User: The target is an AlpA family transcriptional regulator from Vibrio, possibly just one domain of it, and the binder is a nanobody.

Target sequence: MFTKHQISEILSISEGTIAKLPNFPEKIDSPYLSNLVLYKKDDVFTWLCNVINTREGCKHYQGEIEKERVIRLSELTGILNVSKSHIYAQIEKSNLPRPIKLGKRASGWLLSEINDTLLQSGLDEIA

Starting design: EVQLVESGGGVVQPGGSLRLSCVASRIGYRISVMAWYRQTPGNQRDWLATISSSGITFYADSVKGRFTVSRDNAKNTVYLQMNSLRPEDTALYYCRDELRGYWGQGTLVTVSS

Backbone model:
Amino acid sequence: MFTKHQISEILSISEGTIAKLPNFPEKIDSPYLSNLVLYKKDDVFTWLCNVINTREGCKHYQGEIEKERVIRLSELTGILNVSKSHIYAQIEKSNLPRPIKLGKRASGWLLSEINDTLLQSGLDEIA
Amino acid sequence: EVQLVESGGGVVQPGGSLRLSCVASRIGYRISVMAWYRQTPGNQRDWLATISSSGITFYADSVKGRFTVSRDNAKNTVYLQMNSLRPEDTALYYCRDELRGYWGQGTLVTVSS
């Protein structure tokens, strides 16, 4: 089971944004858990696989989905110590994949994609 | 070792139907988030459909409305019902455990007149 907080940490979005995500799975509706909003992990991962696999112009996902998190643009600029313009240039050069789109104004990259980029550049992986 | 075993492939005419099955062979292994892919020679594997343990499904646009993924948890089996088959559906079809990364060996579907 995932809480809203755990989902917000995985996706790097606010808890309020979760309800706005297209096709996001339903919460667990239980009278014994009425004060705790939960989601089935497998349902959330199934949704995330769909978001990844429907990404335009990218290879289909073959990684370990349970180990992923989403890195947003602002975090990525800090990790790489580069400008947003530099990141967009790397996408145009096909050195970085286009971001996955979680919702209308929510996009980012998988941890594994960023770690692949860091390793190719001789840098240490991130958590 | 977990083995995912696809079956149900064969030769069918355009407009025909096939039902693929994928069963896990190891005692104590339960299928989880399961998906179907297909591959033609010289190309990458294409994602087709995913099904969660609770039965939530997603489909690639290319097969939506024609293909249906389902599961029978008691038989530890996932299915792909393929209707209105076209020559471009000719491929090697794979199932995958999306959480653990296990692949089946594939079952061949040929759609030709």

How does this design sit on the target?

Model: Every structure and binding outcome here is computed from models of the two proteins together, not measured. Numbering runs sequentially along each chain, without an antibody scheme.

The nanobody lies along a helical stretch of the target. In CDR2, S53 hydrogen-bonds to target D42, while S52 and S54 bond to target D43. Binder V33, T50 and F58 gather around target T46, and framework W47 rests on target N53 and T54. In CDR3, R96 bonds to the backbone of target Q62, and L99 meets target F45 and E66.

User: What happens with S32→K and E98→M?

Model: S32 in CDR1 grazes target D42, and E98 in CDR3 brushes target C49, N53, G63 and I65. The variant is predicted to bind more tightly and becomes the best design so far. K32 settles against target D42, while M98 lies on target C49 and Y61 and forms a backbone-to-backbone hydrogen bond with I65. Binder Y37 and R96 gain bonds to the target backbone at Y61 and G63, respectively. Methionine probably suits this nonpolar patch better than glutamate, and lysine complements the acidic D42, though either change could account for the gain.

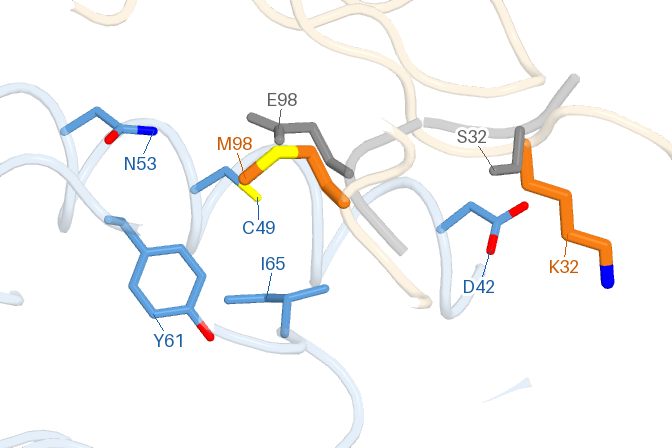
E98→M and S32→K, with old side chains gray, new ones orange, and target D42, C49, N53, Y61 and I65 blue. Dashes in these pictures mark polar contacts in a single prediction; the text counts only contacts that most of the models share.

User: Building on that, what about S54→N with M98→L?

Model: S54 hydrogen-bonds to target D43, and M98 covers target C49 and Y61. This pair is predicted to be very damaging and is dropped. The modeled complex is too uncertain to show new contacts. Branched leucine may fit less well than flexible methionine, or asparagine may disturb the bond to D43.

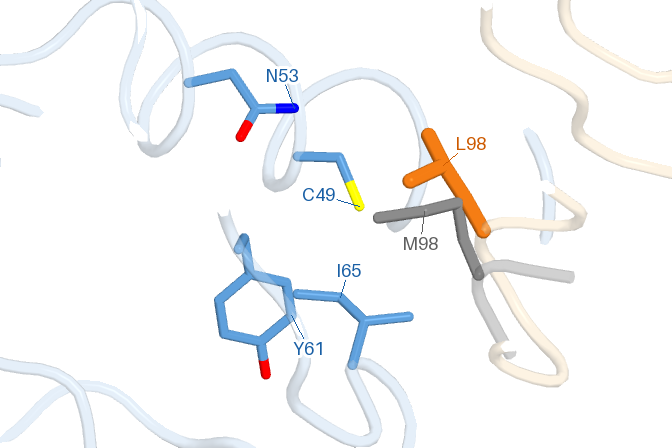
M98→L beside target C49, N53, Y61 and I65.

User: And I56→K with R100→Y?

Model: I56 in CDR2 rests on target D43, and R100 in CDR3 forms a salt bridge with target E66. These changes are expected to hurt badly, so neither is kept. K56 gains a salt bridge to D43, but Y100 only skims target E64 and E66. Binder T50 also loses target T46, and F58 loses target N23 and W47. The new charge pair apparently cannot repay the lost one and the looser packing.

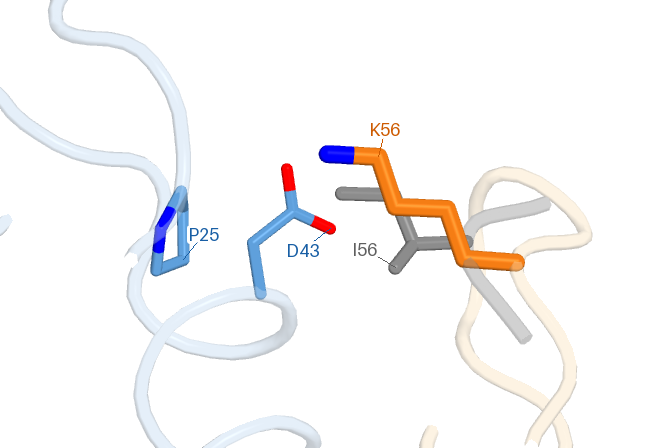
I56→K near target P25 and D43.

User: How do S52→Q and M98→E fare?

Model: S52 bonds to target D43 and touches T46, while M98 sits on target C49 and Y61. The variant is predicted to bind far more weakly and is set aside. No reliable arrangement emerges. Restoring glutamate plausibly gives up the nonpolar packing, and glutamine may be too long for the serine's place.

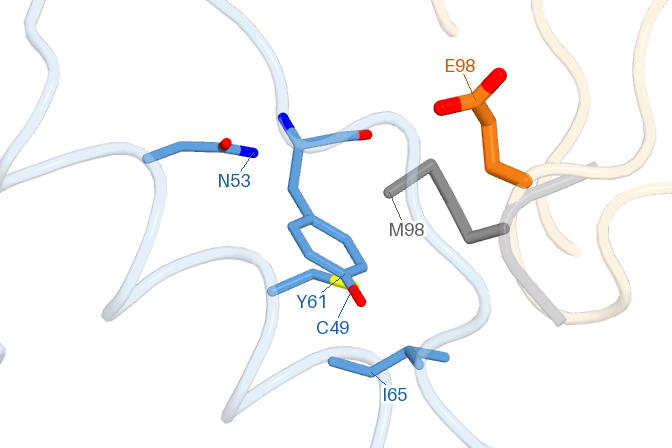
M98→E among target C49, N53, Y61 and I65.

User: What about F58→H and L99→F?

Model: F58 in CDR2 lies against target N23, T46, W47 and N50, and L99 against target F45 and E66. The pair is predicted to impair binding severely and is not retained. The nanobody's placement is uncertain, but the smaller, more polar histidine may cover that surface poorly, or phenylalanine may crowd position 99.

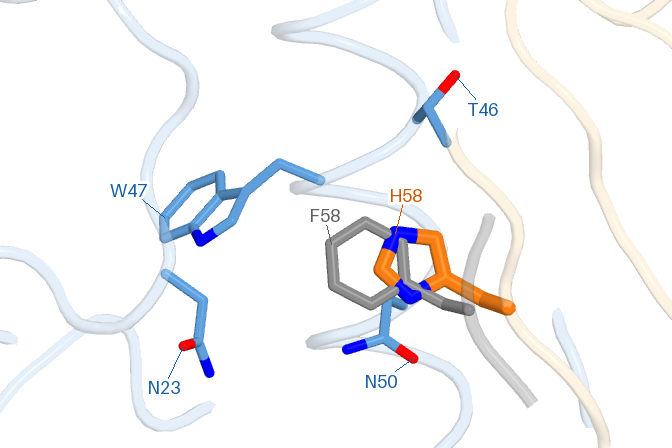
F58→H with target N23, T46, W47 and N50.

User: Suppose the changes are V33→T and F58→L?

Model: V33 in CDR1 touches target D42 and T46, and F58 meets T46 and its neighbors. Much weaker binding is predicted, so the best design so far stands. There is no dependable structure to inspect. Leucine is hydrophobic but lacks a flat ring, which may matter, although the threonine's effect cannot be separated here.

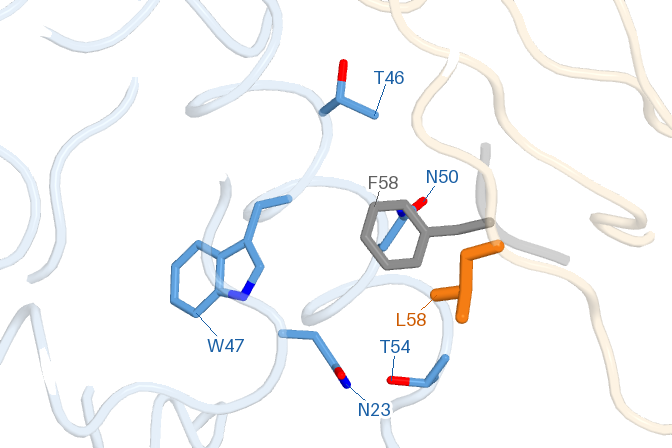
F58→L near target N23, T46, W47, N50 and T54.

User: What do I56→K and F58→Y do together?

Model: I56 leans on target D43, and F58 spans target N23, T46, W47 and N50. The combination is predicted to be highly damaging and is discarded. Y58 keeps most of the packing and hydrogen-bonds to the backbone of target N23, while K56 hardly reaches N23, D43 or T46. Lost packing at 56 may contribute, but these contacts do not explain so large a decline.

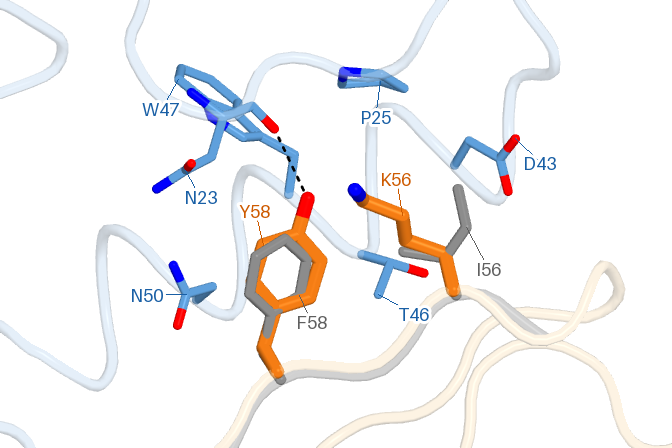
F58→Y and I56→K with target N23, P25, D43, T46, W47 and N50.

User: How about V33→H and I51→Y?

Model: V33 sits against target D42 and T46, and I51 in CDR2 just brushes T46. This variant is expected to hurt greatly and goes no further. Its binding geometry is unresolved. Both replacements are bulkier, so they might crowd the target helix or distort the nanobody itself.

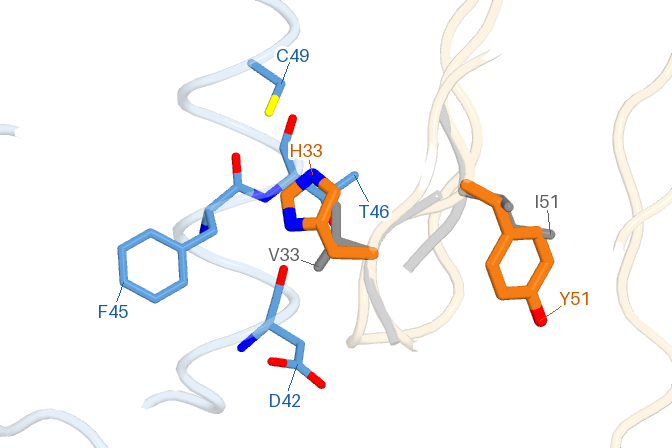
V33→H and I51→Y laid onto the earlier design's pose, near target D42, F45, T46 and C49.

User: And S52→D combined with M98→E?

Model: S52 bonds to target D43, and M98 contacts target C49, Y61 and I65. The variant is predicted to bind much more weakly and is left behind, with no trustworthy model of its contacts. Aspartate beside the target's D42 and D43 would probably be repelled, and glutamate again removes a nonpolar side chain.

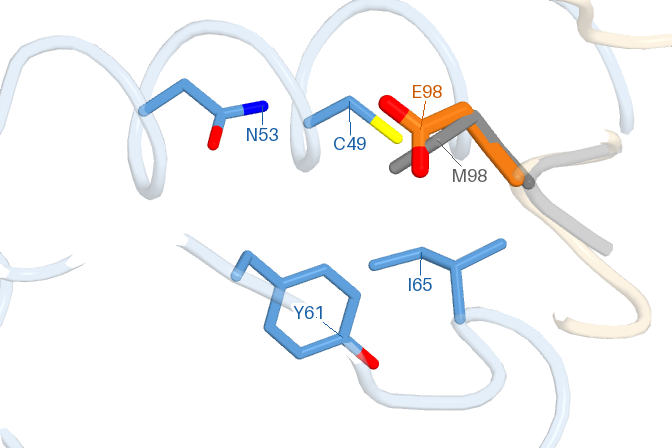
M98→E overlaid on the earlier design's pose, with target C49, N53, Y61 and I65.

User: What comes of I56→L and T57→A?

Model: I56 touches target D43, whereas its neighbor T57 has no consistent target contact. The pair is predicted to be advantageous and joins K32 and M98 in the best design so far. L56 reaches target P25 as well as D43, and A57 still makes no steady contact. Binder S52 gains packing against target D42, though M98 loses its backbone bond to target I65. Leucine's shape may bridge loop and helix better, but alanine could also contribute by adjusting CDR2.

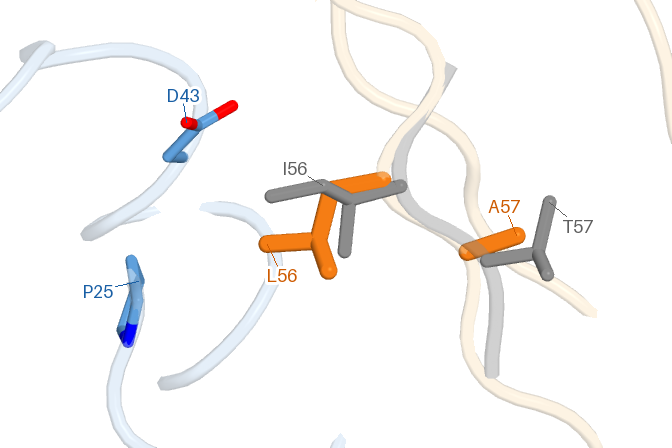
I56→L and T57→A near target P25 and D43.

User: From there, what about V33→T and L99→Q?

Model: V33 contacts target D42 and T46, and L99 contacts target F45 and E66. The changes are predicted to be tolerated, with binding about level, and are not carried forward. T33 hydrogen-bonds to both D42 and T46, while Q99 keeps E66 but gives up F45. Elsewhere, binder K32 gains a salt bridge to target E66 and M98 regains its backbone bond, but binder Y37 and Q44 lose their bonds to target Y61 and H60. Gains and losses seem to cancel. This also points to F58→L as the likelier problem in the earlier variant containing T33.

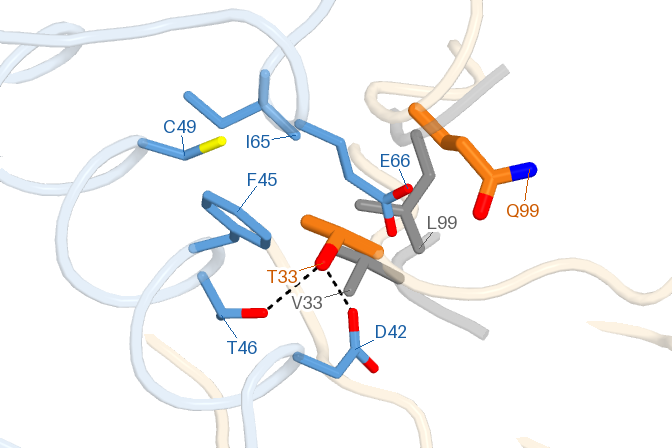
V33→T and L99→Q with target D42, F45, T46, C49, I65 and E66.

User: What is predicted for L56→S and F58→S?

Model: L56 covers target P25 and D43, and F58 covers target N23, T46, W47 and N50. The pair is expected to hurt severely and is not adopted. The complex has no well-defined arrangement, plausibly because two small polar residues strip away much of CDR2's packing surface.

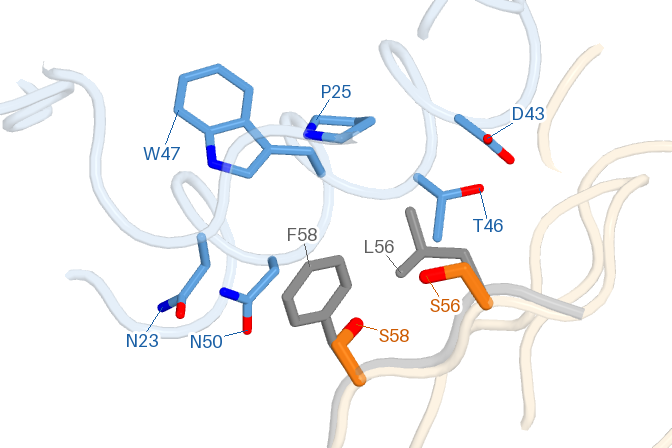
F58→S and L56→S laid onto the earlier design's pose, near target N23, P25, D43, T46, W47 and N50.

User: And L56→T with F58→N?

Model: L56 again starts against target P25 and D43, and F58 against the patch around target W47. This variant is predicted to impair binding greatly, so both residues stay. New contacts cannot be assigned, but these polar side chains probably also fail to replace the hydrophobic bulk.

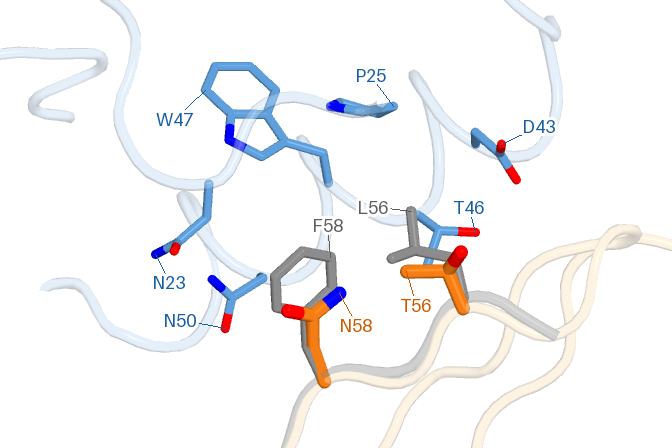
F58→N and L56→T overlaid on the earlier design's pose, with target N23, P25, D43, T46, W47 and N50.

User: What about S52→T and F58→Y?

Model: S52 nestles among target D42, D43 and T46, bonding to D43, and F58 lies between target N23 and the helix. The variant is predicted to bind far more weakly and is dropped. Its position on the target is unclear. Each change adds only a methyl or hydroxyl group, suggesting that at least one site has little room to spare.

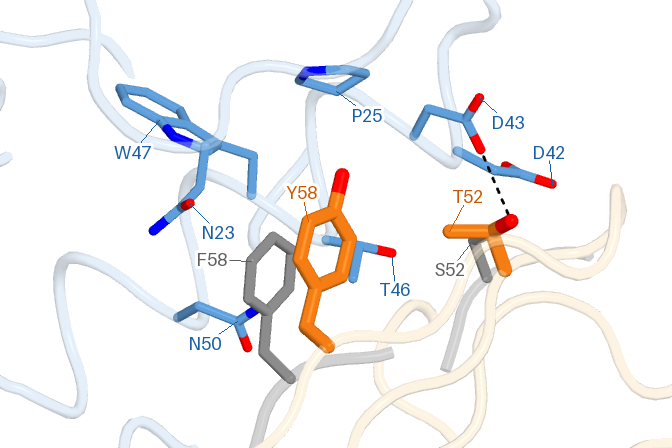
F58→Y and S52→T beside target N23, D42, D43, T46, W47 and N50.

User: How do S52→D and S53→T turn out?

Model: S52 hydrogen-bonds to target D43, and S53 to target D42. Together the changes are predicted to be very damaging, and neither is kept. No convincing complex emerges, though repulsion between the new aspartate and the target's acidic pair is a reasonable guess.

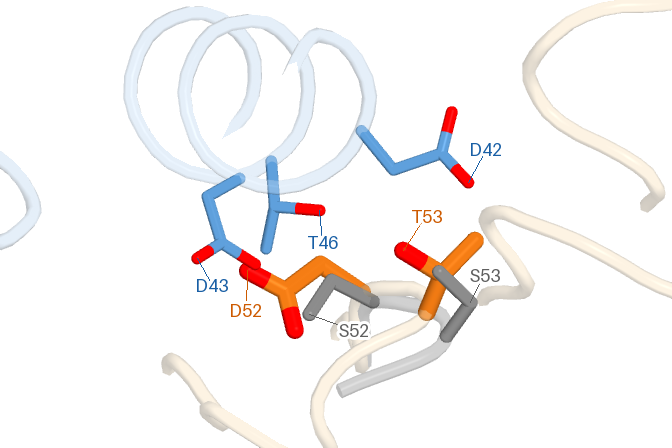
S52→D and S53→T laid onto the earlier design's pose, near target D42, D43 and T46.

User: What about K32→R and S53→T?

Model: In the best design so far, K32 only grazes target D42, to which S53 hydrogen-bonds. The pair is predicted to improve binding, and both changes are carried forward. R32 lies against D42 and forms salt bridges with target D42 and E66, while T53 keeps the hydrogen bond and adds packing. Binder M98 recovers its backbone bond to target I65, and W103 loses contact with target Q62. Arginine's broad charged group probably helps by linking both acids, though threonine may share the credit. Its acceptance here suggests that S52→D was the main trouble in the previous variant.

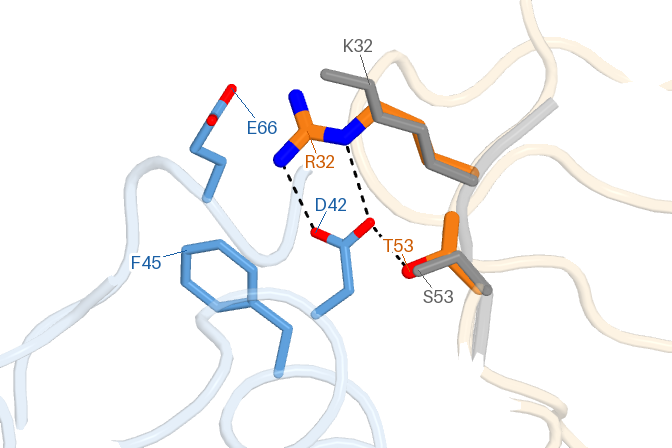
K32→R and S53→T with target D42, F45 and E66.

User: On that design, what do S54→K and L56→V do?

Model: S54 bonds to target D43, and L56 rests on target P25 and D43. The changes are expected to hurt considerably and are set aside. K54 makes a salt bridge with D43, but the shorter V56 has no lasting contact. Although binder L99 picks up target I65, T50 loses target T46, and S52 loses its packing on D42 and its bond to D43. Once more, a salt bridge to D43 seems unable to offset a loosened CDR2.

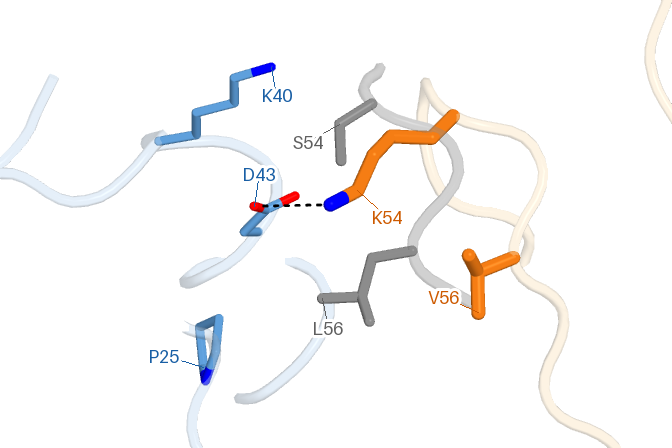
S54→K and L56→V near target P25, K40 and D43.

User: And V33→R with I51→L?

Model: V33 lies on target D42 and T46, and I51 scarcely meets T46. The variant is predicted to bind much more weakly and is not kept. Its contacts are too uncertain to read. Arginine, like histidine, may be too large for position 33 despite the nearby acid, but both variants also alter I51.

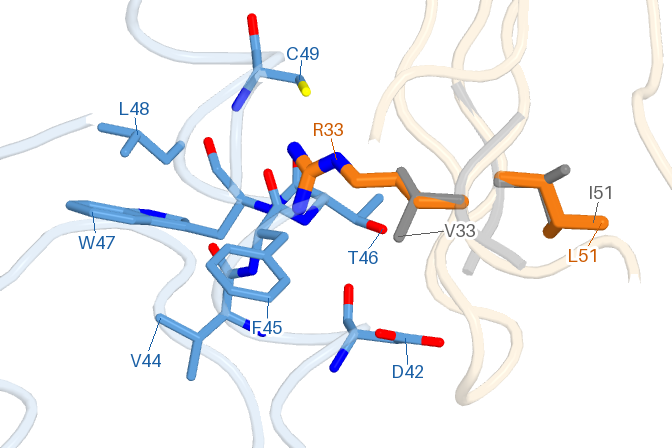
V33→R and I51→L overlaid on the earlier design's pose, near target D42, F45, T46 and C49.

User: Which design is best overall, and what does this target want from a binder?

Model: The best carries S32→R, S53→T, I56→L, T57→A and E98→M. It is predicted to bind far more tightly than the start, with a confidently modeled interface.

Final design: EVQLVESGGGVVQPGGSLRLSCVASRIGYRIRVMAWYRQTPGNQRDWLATISTSGLAFYADSVKGRFTVSRDNAKNTVYLQMNSLRPEDTALYYCRDMLRGYWGQGTLVTVSS

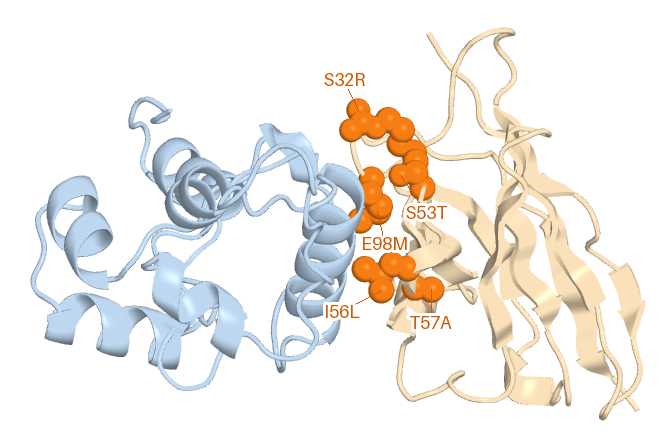
The whole final complex, with the target pale blue, the binder pale orange and side chains that differ from the start as orange spheres.

Because the changes come in pairs, preferences at single positions are inferences. The predictions favor arginine at binder position 32, reaching target D42 and E66, and small hydroxyl-bearing residues at 52 to 54, bonding to target D42 and D43. Position 33 appears to need something compact, such as valine or threonine. They also favor well-fitted nonpolar side chains: leucine at 56 against target P25 and D43, phenylalanine at 58 against target N23, T46, W47 and N50, and methionine at 98 against target C49 and Y61. Binder W47, T50 and R96 supply further contacts but are never varied.

The predictions argue against replacing F58, even with tyrosine, and against enlarging S52 or S54, putting bulk at 33, or placing an acid at 52 or 98. They also disfavor short or polar residues at 56, and salt bridges to target D43 that come at the expense of CDR2 packing.